Side-chain changes in a minibinder against a Flavobacteriaceae CoA-binding domain-containing protein

The target was a CoA-binding domain-containing protein from Flavobacteriaceae.

Target sequence: MASKKTLVLGASLKSNRYSNLAINKLVSFNHDVVAIGLREGVVSGVKIETDVIDFEYIDTVTLYLNPTRQEQYYKYIVNLNPRRVIFNPGTENPEFYKILRQANIDMEVACTLVLLSTNQY

Starting binder sequence: DNKKRKVEWDGDTAVITIYPASKEEAEKAKKKARKAKKELEKEGFKIALLIIYDLSKNRLLVYIDFDNILSKSEQEKAKKIVKKIVFGE

Nothing was measured experimentally, and all structures and effects on binding described here are computational predictions.

1. The first design carried A48G, in the third strand of the binder, where Ala48 had rested against target Arg39. Predicted affinity was much lower than for the starting design, which remained the current lead. The variant could not be placed reliably on the target. Glycine removes a methyl group and frees the backbone, and either effect may have been costly in this sequence.

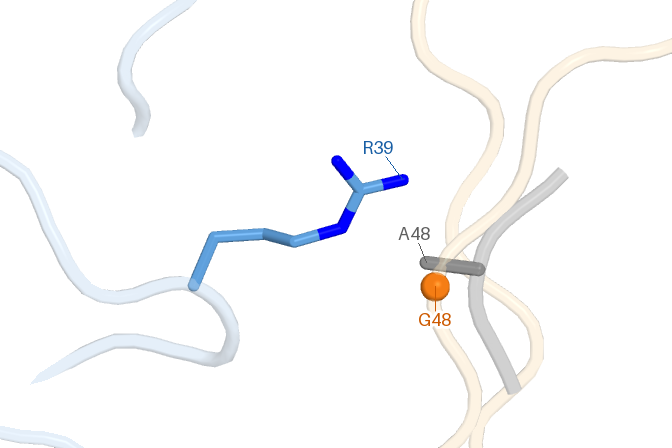
The A48G change beside target Arg39, with the old side chain in gray, the new one in orange and the target in blue. The close-ups each come from a single predicted structure, whose polar contacts are dashed; the description keeps to bonds found in a majority of the models.

2. The change L49E put an acid at the next position, where the binder's leucine had made no consistent contact with the target. This design also had a much lower predicted affinity, and no dependable model of its complex emerged. Because Leu49 had no interface contact to lose, the contacts did not explain the result.

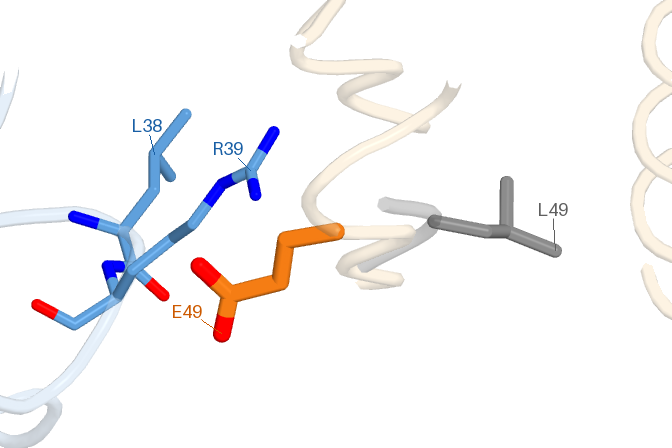
L49E with target Leu38 and Arg39, the variant superimposed on the earlier design's pose.

3. Three changes in the third strand were combined as L49E+I51V+Y53V. None of the original residues had touched the target consistently. Predicted affinity was much higher, and the design became the current lead, carrying all three forward. Val51 lay against target Leu38 and Val53 against target Gln72, while Glu49 only grazed target Leu38 and Arg39. Binder Val15 gained contact with target Thr68, and binder Leu55 with target Glu71 and Gln72. In exchange, binder Lys57 left target Glu71, and hydrogen bonds involving backbone atoms were lost between binder Arg59 and target Thr68 and between binder Asp65 and target Arg39. Valine suits strands, and the smaller side chains may have let the sheet settle differently on the target, but no single change could be credited.

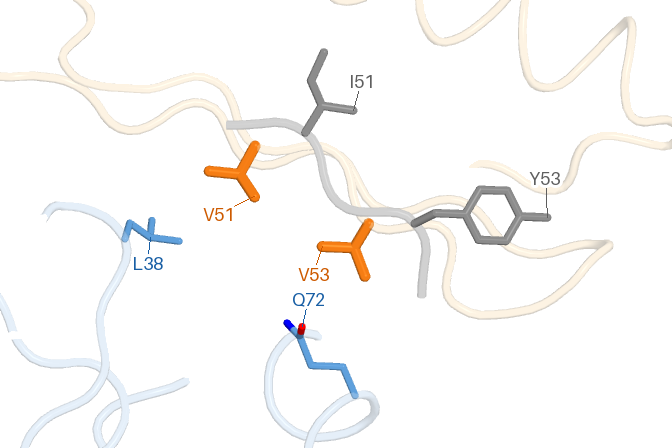
The I51V and Y53V changes with target Leu38 and Gln72.

4. In the binder's first strand, E8S replaced a glutamate that hydrogen-bonded to target Asn66 and Thr68. Relative to the current lead, predicted affinity was much lower. The binding arrangement became uncertain, plausibly because serine, although able to form hydrogen bonds, was too short to reach the same partners.

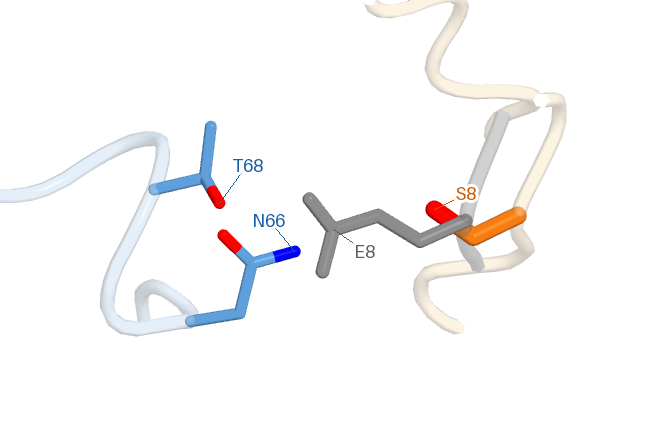
E8S shown with target Asn66 and Thr68.

5. E8D kept the charge of that glutamate but shortened the side chain that had reached target Asn66 and Thr68. The result was again a much lower predicted affinity. Asp8 made only glancing contact with the two residues, and binder Leu55 lost its contact with target Glu71. Together with the serine variant, this suggested that the position needed the length of glutamate and that charge alone was insufficient.

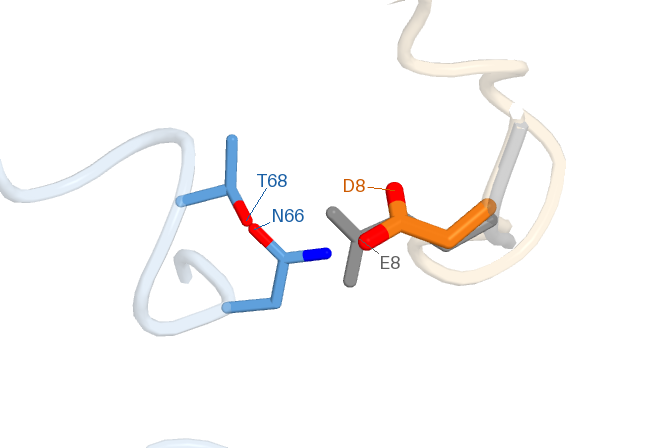
E8D shown with target Asn66 and Thr68.

6. R34K exchanged one basic residue for another in the binder's first helix, where Arg34 had no persistent target contact. Predicted affinity was essentially unchanged, and the current lead was kept. Lys34 did not engage the target either, as might be expected of a conservative change away from the interface.

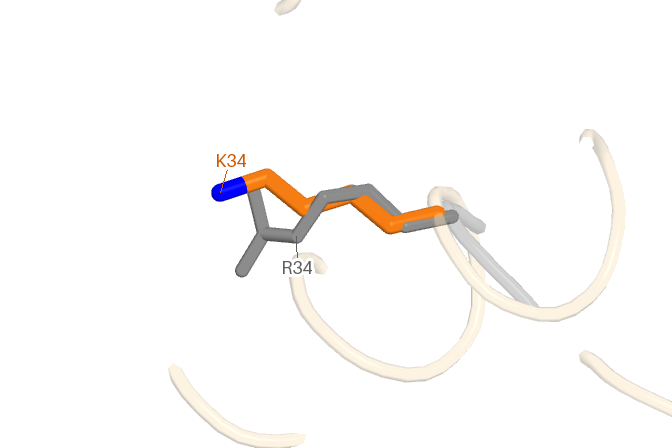
The R34K change, with no target residue near enough to be drawn.

7. L55E altered a third-strand leucine that lay against Glu71 and Gln72 in a target helix. The design fell far below the current lead in predicted affinity and had no well-defined position on the target. The leucine had probably covered the aliphatic parts of those side chains, whereas glutamate would offer less nonpolar surface and could repel target Glu71.

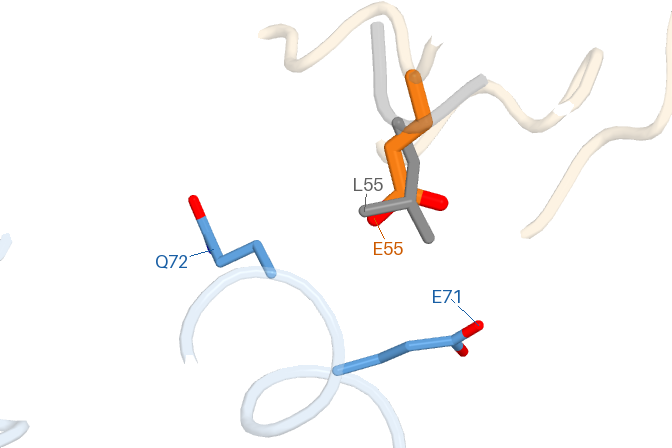
L55E with target Glu71 and Gln72, the variant overlaid on the earlier design's pose.

8. L55H placed histidine at the same site, where the leucine met target Glu71 and Gln72. Predicted affinity was much lower here too, and the complex could not be modelled with confidence. Since histidine is not negatively charged, repulsion could not account for both variants, and loss of the leucine's nonpolar fit was the likelier common cause.

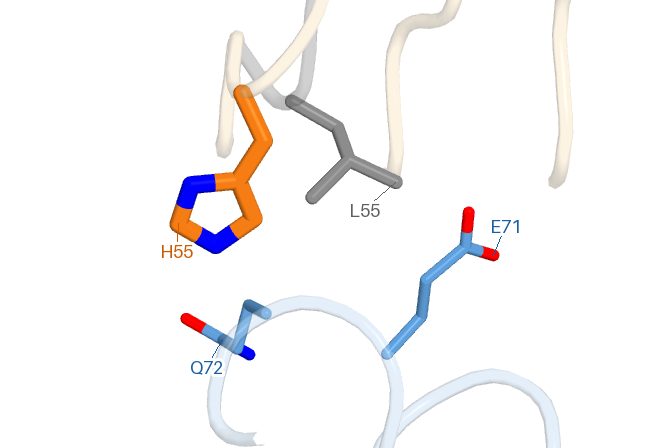
L55H with target Glu71 and Gln72, the variant overlaid on the earlier design's pose.

9. In the fourth strand, Y63F removed the hydroxyl from binder Tyr63, which contacted target Leu38 and Arg69 and hydrogen-bonded to target Gln72. The change gave a much lower predicted affinity, with no reliable bound structure. Phenylalanine retains the aromatic ring, so the missing hydrogen bond was the most probable reason.

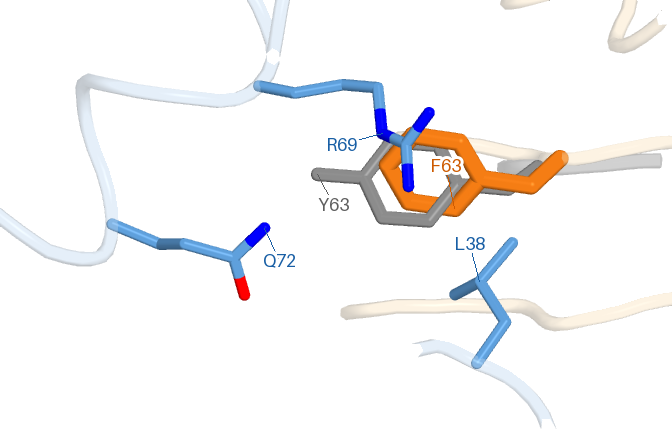
Y63F among target Leu38, Arg69 and Gln72.

10. D67G removed the side chain of Asp67, a binder loop residue that formed a salt bridge with target Arg39. Predicted affinity dropped far below that of the current lead, and the binder's placement was unresolved. Loss of the charge pair was a plausible cause, although glycine may also have loosened the loop.

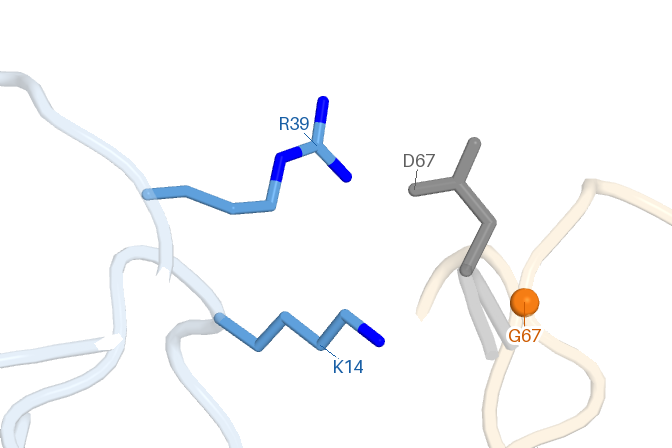
D67G near target Lys14 and Arg39.

11. D67I substituted a branched hydrocarbon for the same aspartate, the partner of target Arg39. This likewise left predicted affinity much lower and produced no convincing complex. Glycine and isoleucine differ greatly in size and flexibility, so their shared lack of a carboxylate was the simplest explanation.

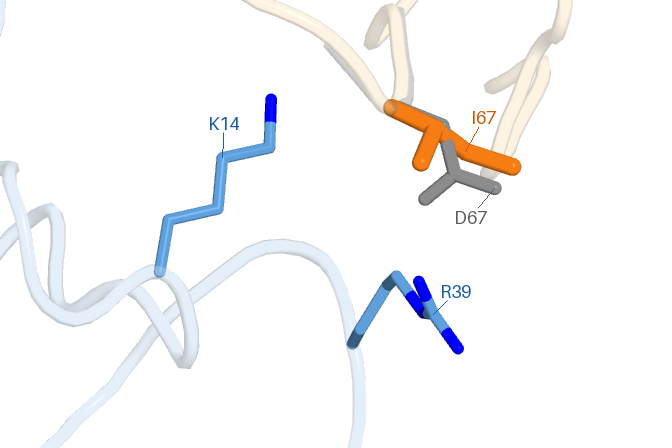
D67I near target Lys14 and Arg39, the variant superimposed on the earlier design's pose.

12. A48G was made again, now in the presence of L49E+I51V+Y53V, with binder Ala48 still resting on target Arg39. Predicted affinity was higher, and the design became the current lead. Gly48 scarcely touched the arginine, but binder Asp65 regained its backbone hydrogen bond to it. Removing the methyl group may have made room for that bond in this background. In the starting design, where the same change had been harmful, the bond was already present, so no such benefit would have been available.

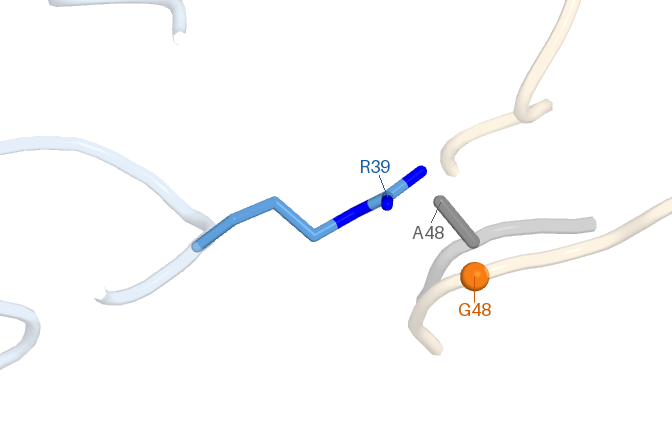
The A48G change next to target Arg39.

13. R59K changed a fourth-strand arginine that formed a salt bridge with target Glu71. The design had a higher predicted affinity and took over as the current lead, adding Lys59 to the changes carried forward. The lysine kept the same salt bridge. Its smaller charged group may have fitted more easily, but the contacts themselves showed no reason for the gain.

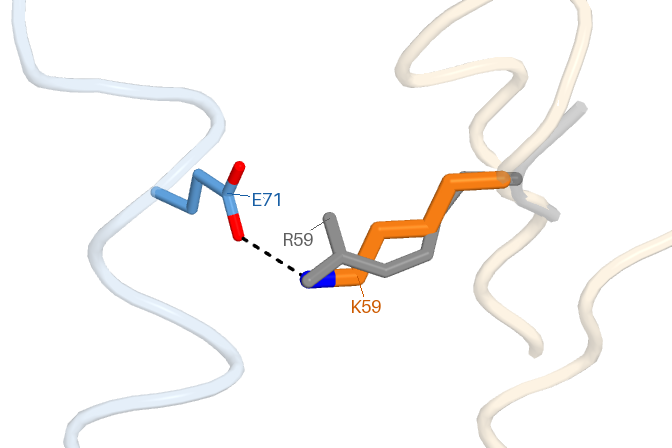
R59K opposite target Glu71.

14. Y63W enlarged the ring of binder Tyr63, which in the current lead lay against target Arg69 and hydrogen-bonded to target Gln72. Predicted affinity was much lower, and no trustworthy binding geometry was obtained. Tryptophan may have been too bulky, but it also lacks the hydroxyl, as did phenylalanine, which pointed to a specific need for tyrosine.

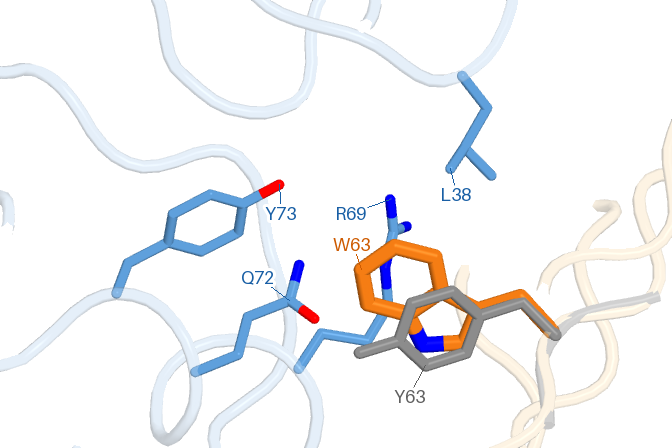
Y63W with target Leu38, Arg69, Gln72 and Tyr73, the variant overlaid on the earlier design's pose.

15. W9F reduced the size of a first-strand aromatic residue that only brushed target Asn66. There was no appreciable difference in predicted affinity, and the change was not retained. Phe9 touched the asparagine just as lightly. A backbone hydrogen bond that the current lead made between binder Asp67 and target Lys14 disappeared, which suggested that this bond contributed little.

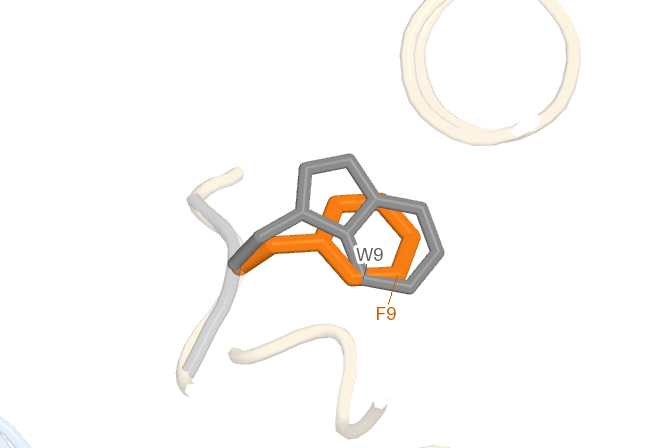
The W9F change, with no target residue close enough to be shown.

16. D65E lengthened a fourth-strand aspartate that touched target Leu38 and held target Arg39 through both a salt bridge and a backbone hydrogen bond. Predicted affinity was lower than for the current lead. Glu65 stayed against the leucine but lost both links to the arginine, while binder Val51 recovered a contact with target Leu38 that had lapsed. The extra methylene probably displaced the carboxylate, and the added packing apparently did not compensate.

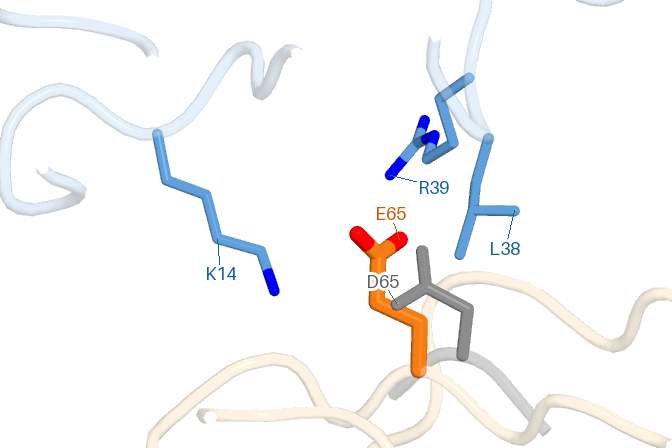
D65E with target Lys14, Leu38 and Arg39.

17. L55H was repeated on the current lead, which now included A48G+R59K and still had Leu55 against target Glu71 and Gln72. A much lower predicted affinity followed. His55 contacted both residues, and the only loss was the backbone hydrogen bond between binder Asp67 and target Lys14, which had seemed dispensable in design 15. The contacts therefore did not explain the drop, although all the results at this position were consistent with a preference for a nonpolar side chain.

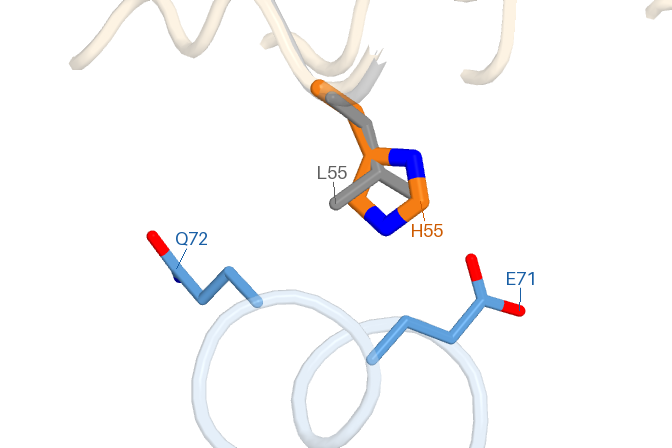
L55H beside target Glu71 and Gln72.

18. D10E extended Asp10 in the binder's first strand. The aspartate lay against target Asn66 and Arg69, hydrogen-bonding to the backbone of the former and forming a salt bridge with the latter. Predicted affinity came out lower. Glu10 preserved both polar interactions, but its packing shifted from target Arg69 to Leu65. Binder Asp12 lost its salt bridge with target Arg17, and binder Asp67 its backbone hydrogen bond to target Lys14. The longer acid may have been accommodated at the expense of these other contacts.

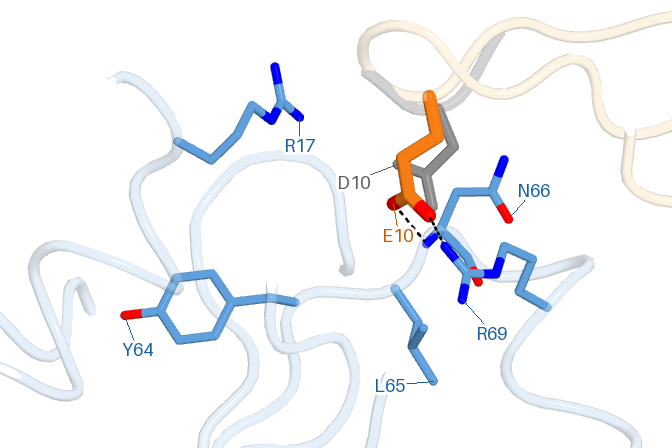
D10E with target Arg17, Tyr64, Leu65, Asn66 and Arg69.

19. D10A removed the carboxylate through which the same aspartate engaged the target's Asn66 backbone and Arg69. Predicted affinity was much lower, and the current lead stood. The variant had no clearly defined binding mode. Comparison with the milder effect of glutamate suggested that the acidic group mattered most here, with its length refining the fit.

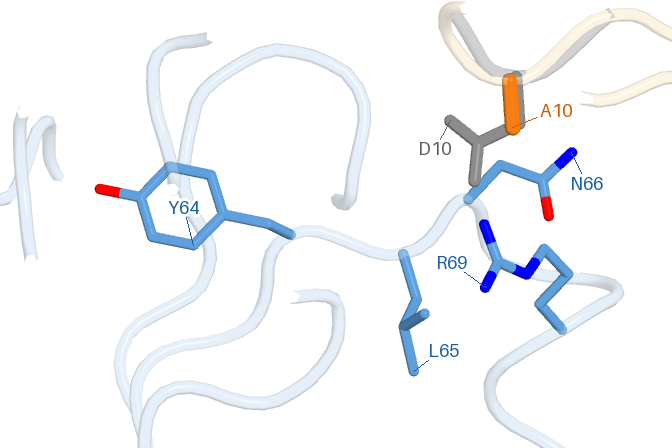
D10A with target Tyr64, Leu65, Asn66 and Arg69, the variant superimposed on the earlier design's pose.

The best design overall was design 13, which differed from the start by A48G+L49E+I51V+Y53V+R59K. Its predicted affinity was much higher than that of the starting binder, and its interface was modelled with confidence.

Final binder sequence: DNKKRKVEWDGDTAVITIYPASKEEAEKAKKKARKAKKELEKEGFKIGELVIVDLSKNKLLVYIDFDNILSKSEQEKAKKIVKKIVFGE

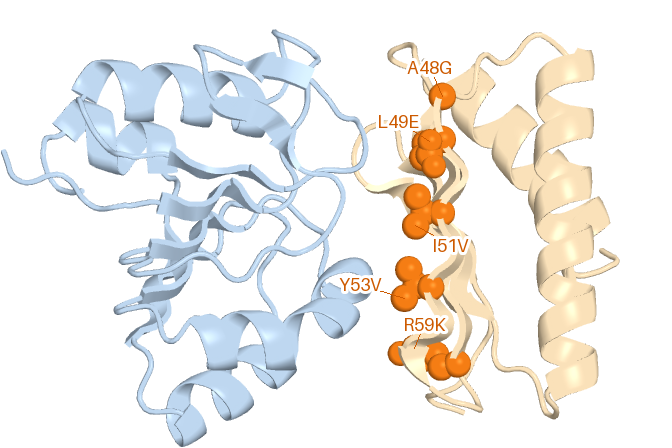
The whole final complex, with the target in pale blue, the binder in pale orange and the side chains that differ from the start as orange spheres.

For this target, the predictions favored acidic side chains of particular lengths facing its basic and polar residues. Binder position 8 needed glutamate to reach target Thr68, whereas aspartate was preferred at position 10, against target Asn66 and Arg69, and at position 65, against target Leu38 and Arg39. Binder Asp67 supplied a second charge partner for target Arg39. Binder Asp12 paired with target Lys14 and Arg17, and the backbone of binder Phe66 bonded to target Lys14, although neither position was varied.

Along the target helix, the predictions favored leucine at binder position 55 against Glu71 and Gln72, lysine at 59 opposite Glu71, and tyrosine at 63 to rest on Arg69 and hydrogen-bond to Gln72. Binder Val15, Val53 and Leu61 provided further nonpolar contact. Binder Glu49, Val51 and Val53 were supported only as a set, and Gly48 only alongside that set. The changes to avoid, on predicted affinity, were removing the acids at positions 8, 10 and 67, altering their length at 8, 10 and 65, making position 55 polar, and exchanging Tyr63 for phenylalanine or tryptophan.